Designing a minibinder against a DUF433 protein

The target is a DUF433 domain-containing protein from a Candidatus Lokiarchaeota archaeon, possibly just one domain of it.

Target sequence: MSDLIESNPEILGGKPVIKGTRIPVALIYELVGLNYAIDEIQKEYPHLDRQILLKVIELGNDALKNLSQVNLDNILSKEVQ

Starting binder, 93 residues: SLALKYLKEAEKIVKNIAKEEPSPESNKLERIAKRAKKRVEKAIKSGNEKEAIETVANLVEVLIFEVEDFFGEDVAKEVEELLKEVKELEKNQ

Computed backbone of the complex, before any changes:
Amino acid sequence: MSDLIESNPEILGGKPVIKGTRIPVALIYELVGLNYAIDEIQKEYPHLDRQILLKVIELGNDALKNLSQVNLDNILSKEVQ
Amino acid sequence: SLALKYLKEAEKIVKNIAKEEPSPESNKLERIAKRAKKRVEKAIKSGNEKEAIETVANLVEVLIFEVEDFFGEDVAKEVEELLKEVKELEKNQ
Repeated sequence: MSDLIESNPEILGGKPVIKGTRIPVALIYELVGLNYAIDEIQKEYPHLDRQILLKVIELGNDALKNLSQVNLDNILSKEVQ
Repeated sequence: SLALKYLKEAEKIVKNIAKEEPSPESNKLERIAKRAKKRVEKAIKSGNEKEAIETVANLVEVLIFEVEDFFGEDVAKEVEELLKEVKELEKNQ
């Protein structure tokens, strides 16, 4: 894990990025949500290795389970609209 | 549908960027927006408004990241305001 993901306050405010890049881990998950295959992600981000993307996607399956159990959008109510 | 409304707002931002600063980076934004459009339209045709809204949220999250890196803070703030609206809609599912 430490050889896959890093944080640097100067990169995206310290958001987790793929080590050695400026690519946030969350971006990979957003692209998967847009129905991107790994080859298509590599076309847009050609410095990302296939094995790295596979590991990030595997990590995301666990994180998405945890994320869905954490109520991330609970701050706003209908009255705010 | 509201998903289509917000998709069109996101597409307008991308088209404005590509018009003013044509580049490999703006071309990438256009490709990503096109993928999101296809998925939103398919979701609406199948009656899945939740999937349509989630797809727009995914698109806007990608735009925030790309725009902050390459197109400046003012454009990034515009996309962030759009994200707030989309996230509020998503919560009301």

The target's site combines hydrophobic residues in helices (L27, L31, L34) and loops (L12, I23, P24) with the charged R22, E30, E40 and E44 and the tyrosines Y36 and Y45. The binder faces it with helices 2 and 3. All structures and binding effects here are computed, and only experiments could confirm them.

Each variant is built on and compared with the running best, initially the starting design. Substitutions are always in the binder.

1. What comes of R to Y at position 31, R to L at 39, V to Y at 62 and F to W at 65? R31 pairs with target E44, R39 hydrogen-bonds to the target's G33 backbone, and V62 and F65 cover its hydrophobic patch. Prediction: The modelled interface deteriorates sharply, with no reliable binding arrangement. Larger rings may crowd the patch, but no single substitution can be blamed.

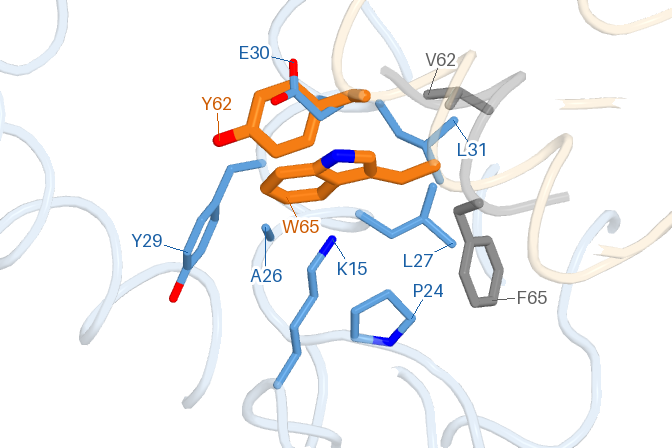
F to W at 65 and V to Y at 62, overlaid on the earlier pose near target P24, L27 and L31, with old side chains gray, new ones orange and target residues blue. Each close-up shows one of several predicted models, with close polar atoms joined by dashes; the text goes by what most predictions agree on, which may be fewer bonds.

2. What does K to R at position 28 do? This helix 2 lysine lies against target E44 and hydrogen-bonds to its backbone. Prediction: Predicted affinity holds steady. Arginine keeps those contacts and also reaches target Y45, without evident benefit.

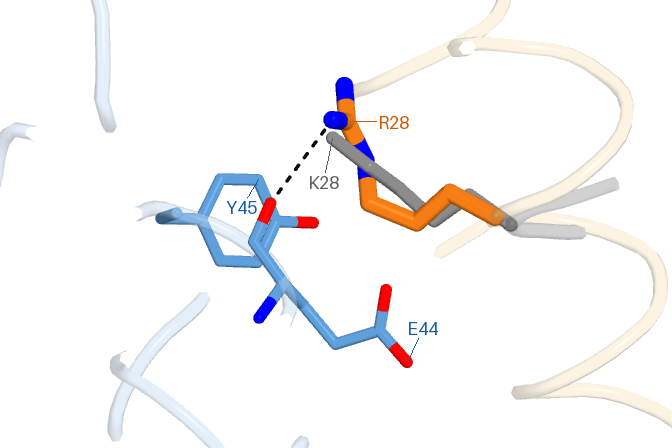
K to R at 28, beside target E44 and Y45.

3. How about R to Q at position 31, R to K at 35, E to K at 66 and K to Q at 91? R31 and R35 form salt bridges with target E44 and E40, E66 hydrogen-bonds to target Y45, and K91 has no lasting contact. Prediction: Predicted affinity falls steeply, and the binder's placement becomes uncertain. Disturbing several polar contacts together is a plausible cause.

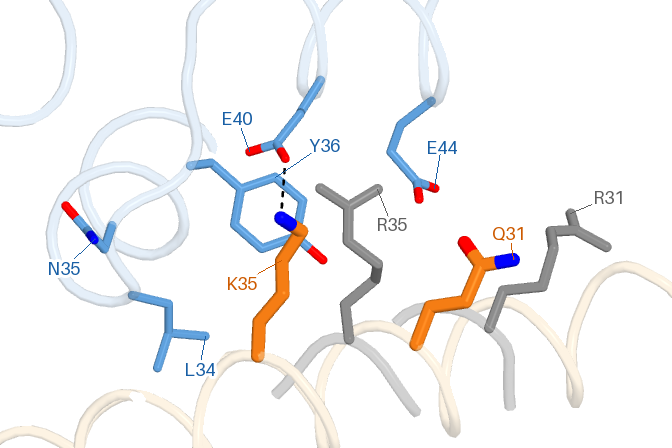
R to K at 35 and R to Q at 31, near target Y36, E40 and E44.

4. Does E to H at position 25 matter? This helix 2 glutamate makes no steady contact with the target. Prediction: The modelled interface is essentially unchanged. Histidine also stays clear, which probably explains the tolerance.

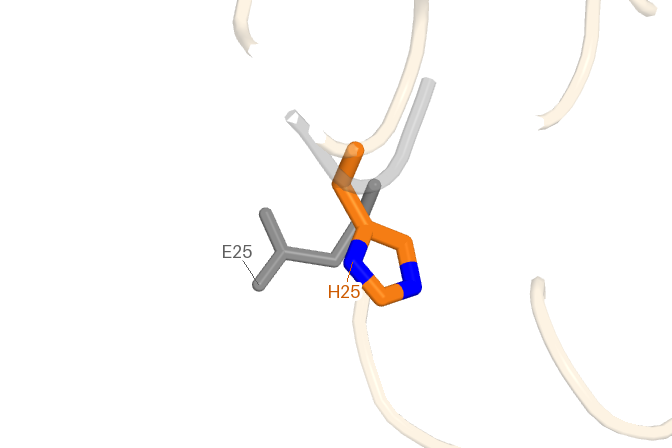
E to H at 25, with no target residue close enough to draw.

5. What follows from E to H at position 61? On helix 3, E61 rests against target E30, placing like charges close together. Prediction: No real change in affinity is expected. Histidine replaces the apparent repulsion with a hydrogen bond to E30, and the contacts do not explain why this brings no gain.

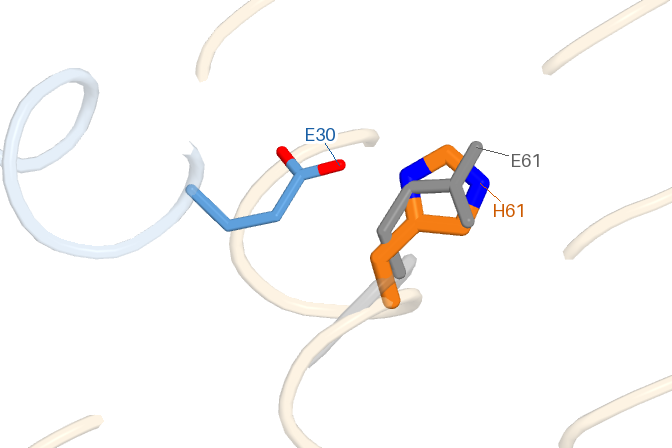
E to H at 61, beside target E30.

6. And E to S at position 88? E88 sits on helix 4, without a persistent target contact. Prediction: Predicted affinity stays level. Serine forms none either, so the position seems to contribute little.

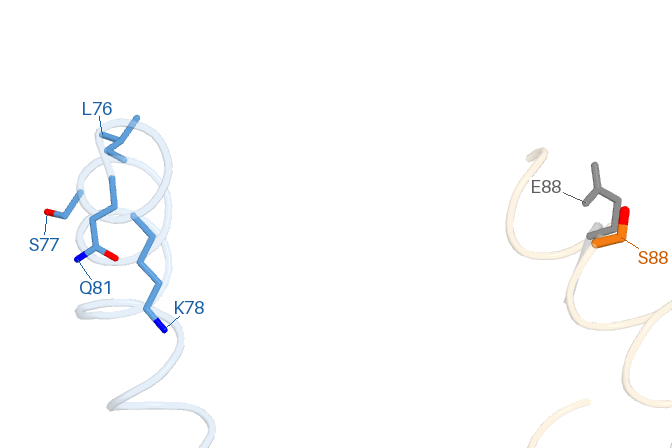
E to S at 88, with target L76, S77, K78 and Q81.

7. What is the effect of D to E at position 69? This helix 3 aspartate forms a salt bridge with R22 in a target loop. Prediction: The modelled interface improves, and the variant becomes the running best. Glutamate keeps the bridge, and its extra methylene probably lets the charges meet more comfortably.

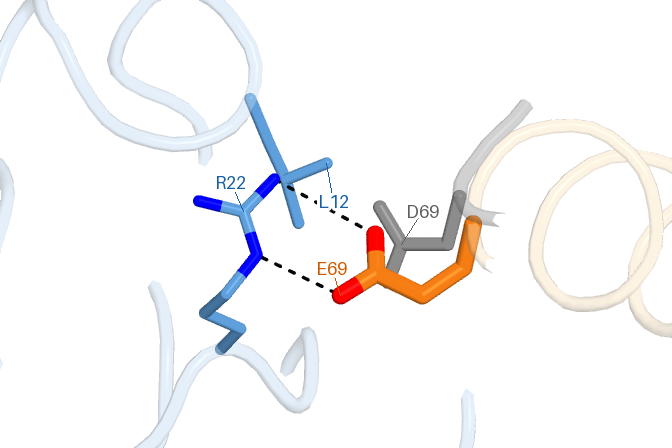
D to E at 69, near target L12 and R22.

8. What happens with R to V at position 35, T to S at 55, E to S at 61 and F to K at 65? R35 engages target N35, Y36 and E40, T55 grazes target G33 and L34, and E61 meets target E30. F65 covers target L12, I23, P24 and L27. Prediction: This set is expected to reduce affinity greatly, and no dependable complex emerges. Losing the R35 salt bridge and putting a charge on a hydrophobic surface are both suspects.

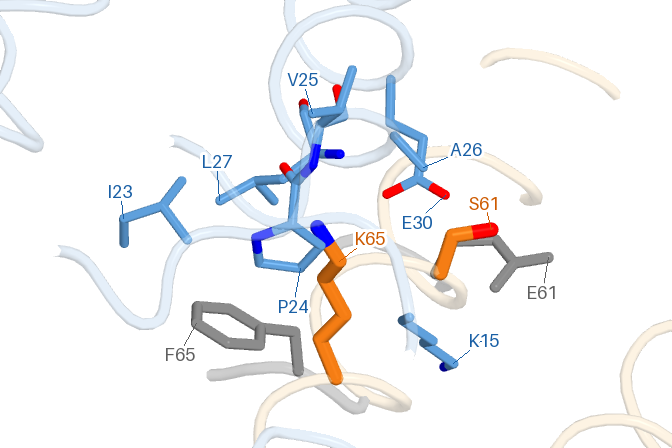
F to K at 65 and E to S at 61, overlaid on the earlier pose near target I23, P24, L27 and E30.

9. How does E to F at position 69 fare? E69 pairs with target R22. Prediction: Predicted affinity falls. The ring lies against target L12 and R22, but this packing apparently cannot make up for the salt bridge.

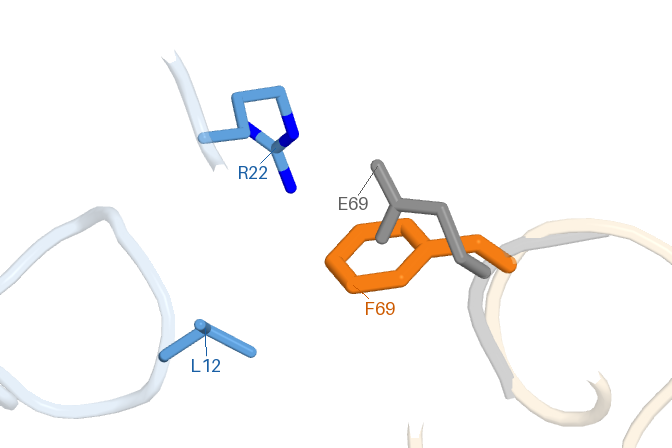
E to F at 69, beside target L12 and R22.

10. What about K to F at position 28, E to K at 30, R to F at 31 and V to A at 62? Binder K28 and R31 both engage target E44, binder E30 has no regular partner, and V62 touches target L27 and L31. Prediction: The modelled interface deteriorates severely, leaving no trustworthy pose. Phenylalanines cannot pair with E44 and alanine fills less space, though these effects cannot be separated.

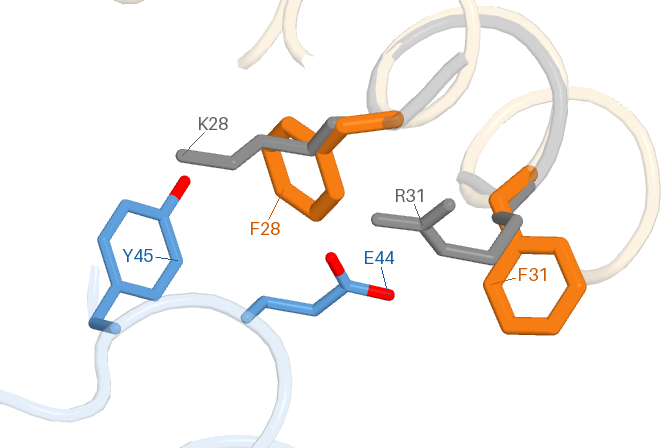
K to F at 28 and R to F at 31, overlaid on the earlier pose near target E44 and Y45.

11. What results from R to V at position 39? On helix 2, R39 hydrogen-bonds to the backbone of target G33 and leans on target L34 and N35. Prediction: Predicted affinity rises, giving a new running best. Valine only brushes L34 and N35, but binder R35 now contacts L34 too. A compact side chain may let the helix settle better around that leucine.

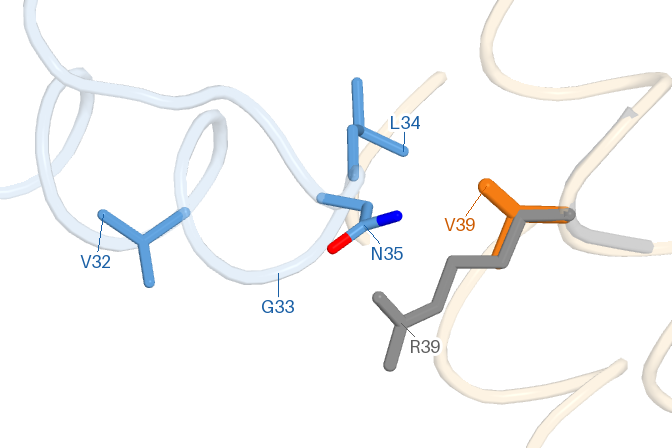
R to V at 39, near target G33, L34 and N35.

12. What does E to S at position 61 do alone? The glutamate still neighbors target E30. Prediction: Modelled affinity is about the same. Serine touches E30 without the like charge, again suggesting that the repulsion costs little.

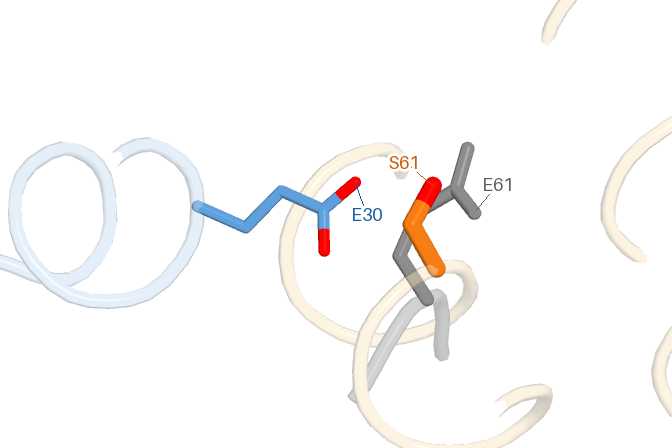
E to S at 61, next to target E30.

13. How does V to R at position 62 turn out? In the running best, this helix 3 valine nestles against target L27, E30 and L31. Prediction: Predicted affinity drops sharply, with no convincing docked arrangement. A long, charged side chain probably fits poorly against the leucines, even with E30 nearby.

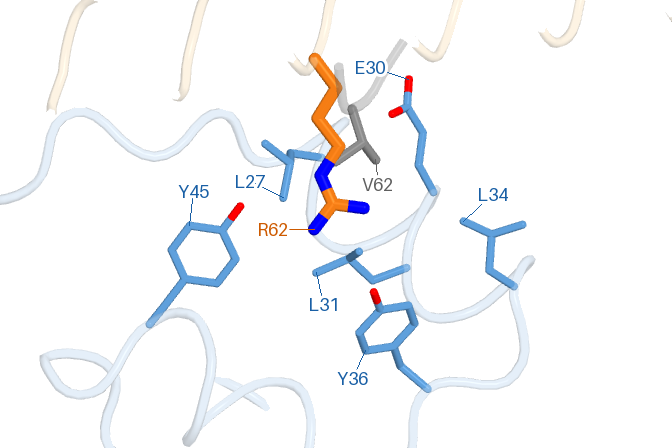
V to R at 62, among target L27, E30, L31 and L34.

14. And V to Q at position 62? The starting point is the same valine against target L27, E30 and L31. Prediction: A large loss of affinity is expected, and the model cannot place the binder with confidence. Glutamine is neutral, so burying a polar group, or excess length, is a likelier problem than charge alone.

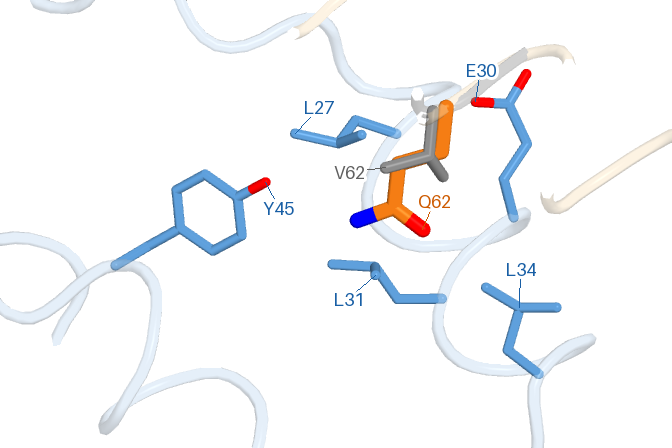
V to Q at 62, overlaid on the earlier pose near target L27, E30 and L31.

15. What comes of K to R at position 28, L to I at 29, T to A at 55 and V to I at 62? K28 contacts target E44, L29 has no steady partner, T55 skims target G33 and L34, and V62 meets target L27, E30 and L31. Prediction: The combination is expected to enhance affinity and becomes the running best. R28 adds target Y45, I62 keeps valine's partners, I29 stays off the target and A55 grazes L34. Binder I32 now meets target L31, while binder A36 and V39 rest on target L34. Snugger hydrophobic packing may be the reason, but no single substitution can take the credit.

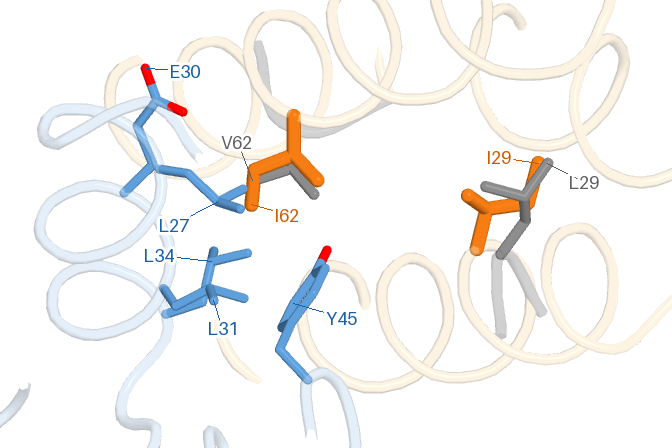
V to I at 62 and L to I at 29, with target L27, E30, L31 and L34.

16. What does E to D at position 69 do in this setting? E69 still forms its salt bridge with target R22. Prediction: The modelled interface deteriorates. Aspartate now makes only glancing contact with R22, supporting the idea that reach matters here.

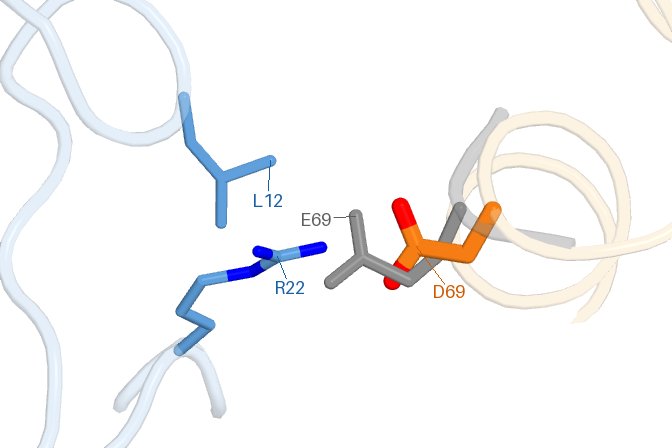
E to D at 69, near target L12 and R22.

17. What happens with A to Q at position 55, I to A at 62, E to R at 66 and E to Q at 69? A55 grazes target L34, I62 sits against target L27, E30 and L31, and E66 and E69 bond to target Y45 and R22. Prediction: Predicted affinity falls a long way, and no credible pose remains. Reduced packing and the loss of both acidic groups could each contribute.

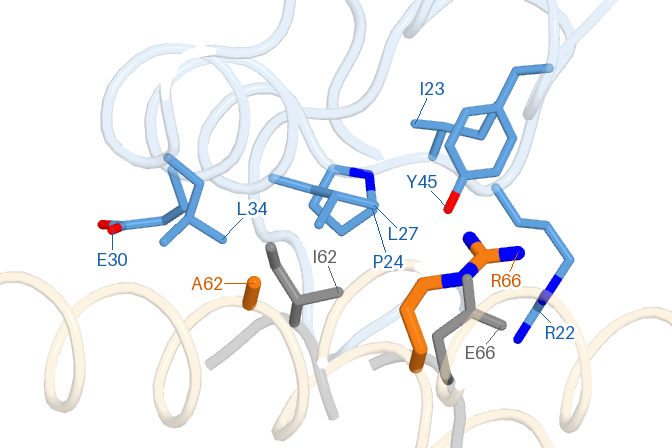
I to A at 62 and E to R at 66, near target R22, L27, E30 and Y45.

The best design overall is variant 15, which carries R28, I29, V39, A55, I62 and E69. Its modelled interface is confident and much improved over the start.

Final sequence: SLALKYLKEAEKIVKNIAKEEPSPESNRIERIAKRAKKVVEKAIKSGNEKEAIEAVANLVEILIFEVEEFFGEDVAKEVEELLKEVKELEKNQ

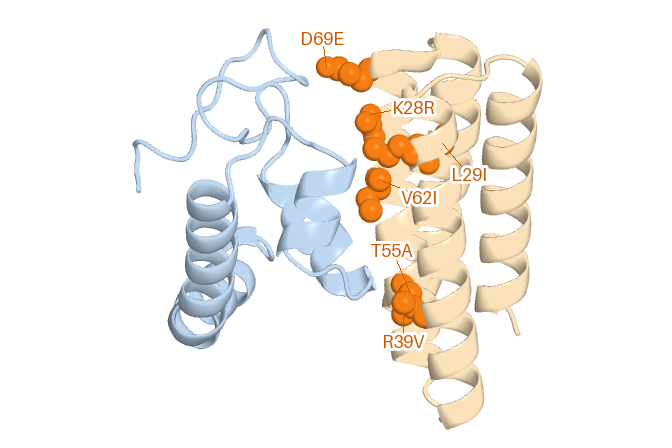
The final complex, with the target pale blue, the binder pale orange and side chains that differ from the start as orange spheres.

What does this target want from a binder? The predictions favor a hydrophobic center: a branched, nonpolar side chain at binder position 62 against target L27 and L31, with F65 over target L12, I23, P24 and L27. Binder I32 adds cover for target L31, and A36 and V39 for target L34, with valine preferred to arginine at 39.

Around that center, they favor glutamate at 69, long enough to reach target R22. The best design also keeps binder R28 and R31 at target E44, R35 at target E40, and E66 at target Y45. Positions 31, 35, 65 and 66 change only in groups, so their individual importance is inferred. Position 28 accepts lysine or arginine, and 25, 61 and 88 tolerate the single substitutions tried.

The predictions argue against long polar or charged side chains at 62, aspartate or phenylalanine at 69, and replacing several of the main contact residues at once with side chains of very different size or charge.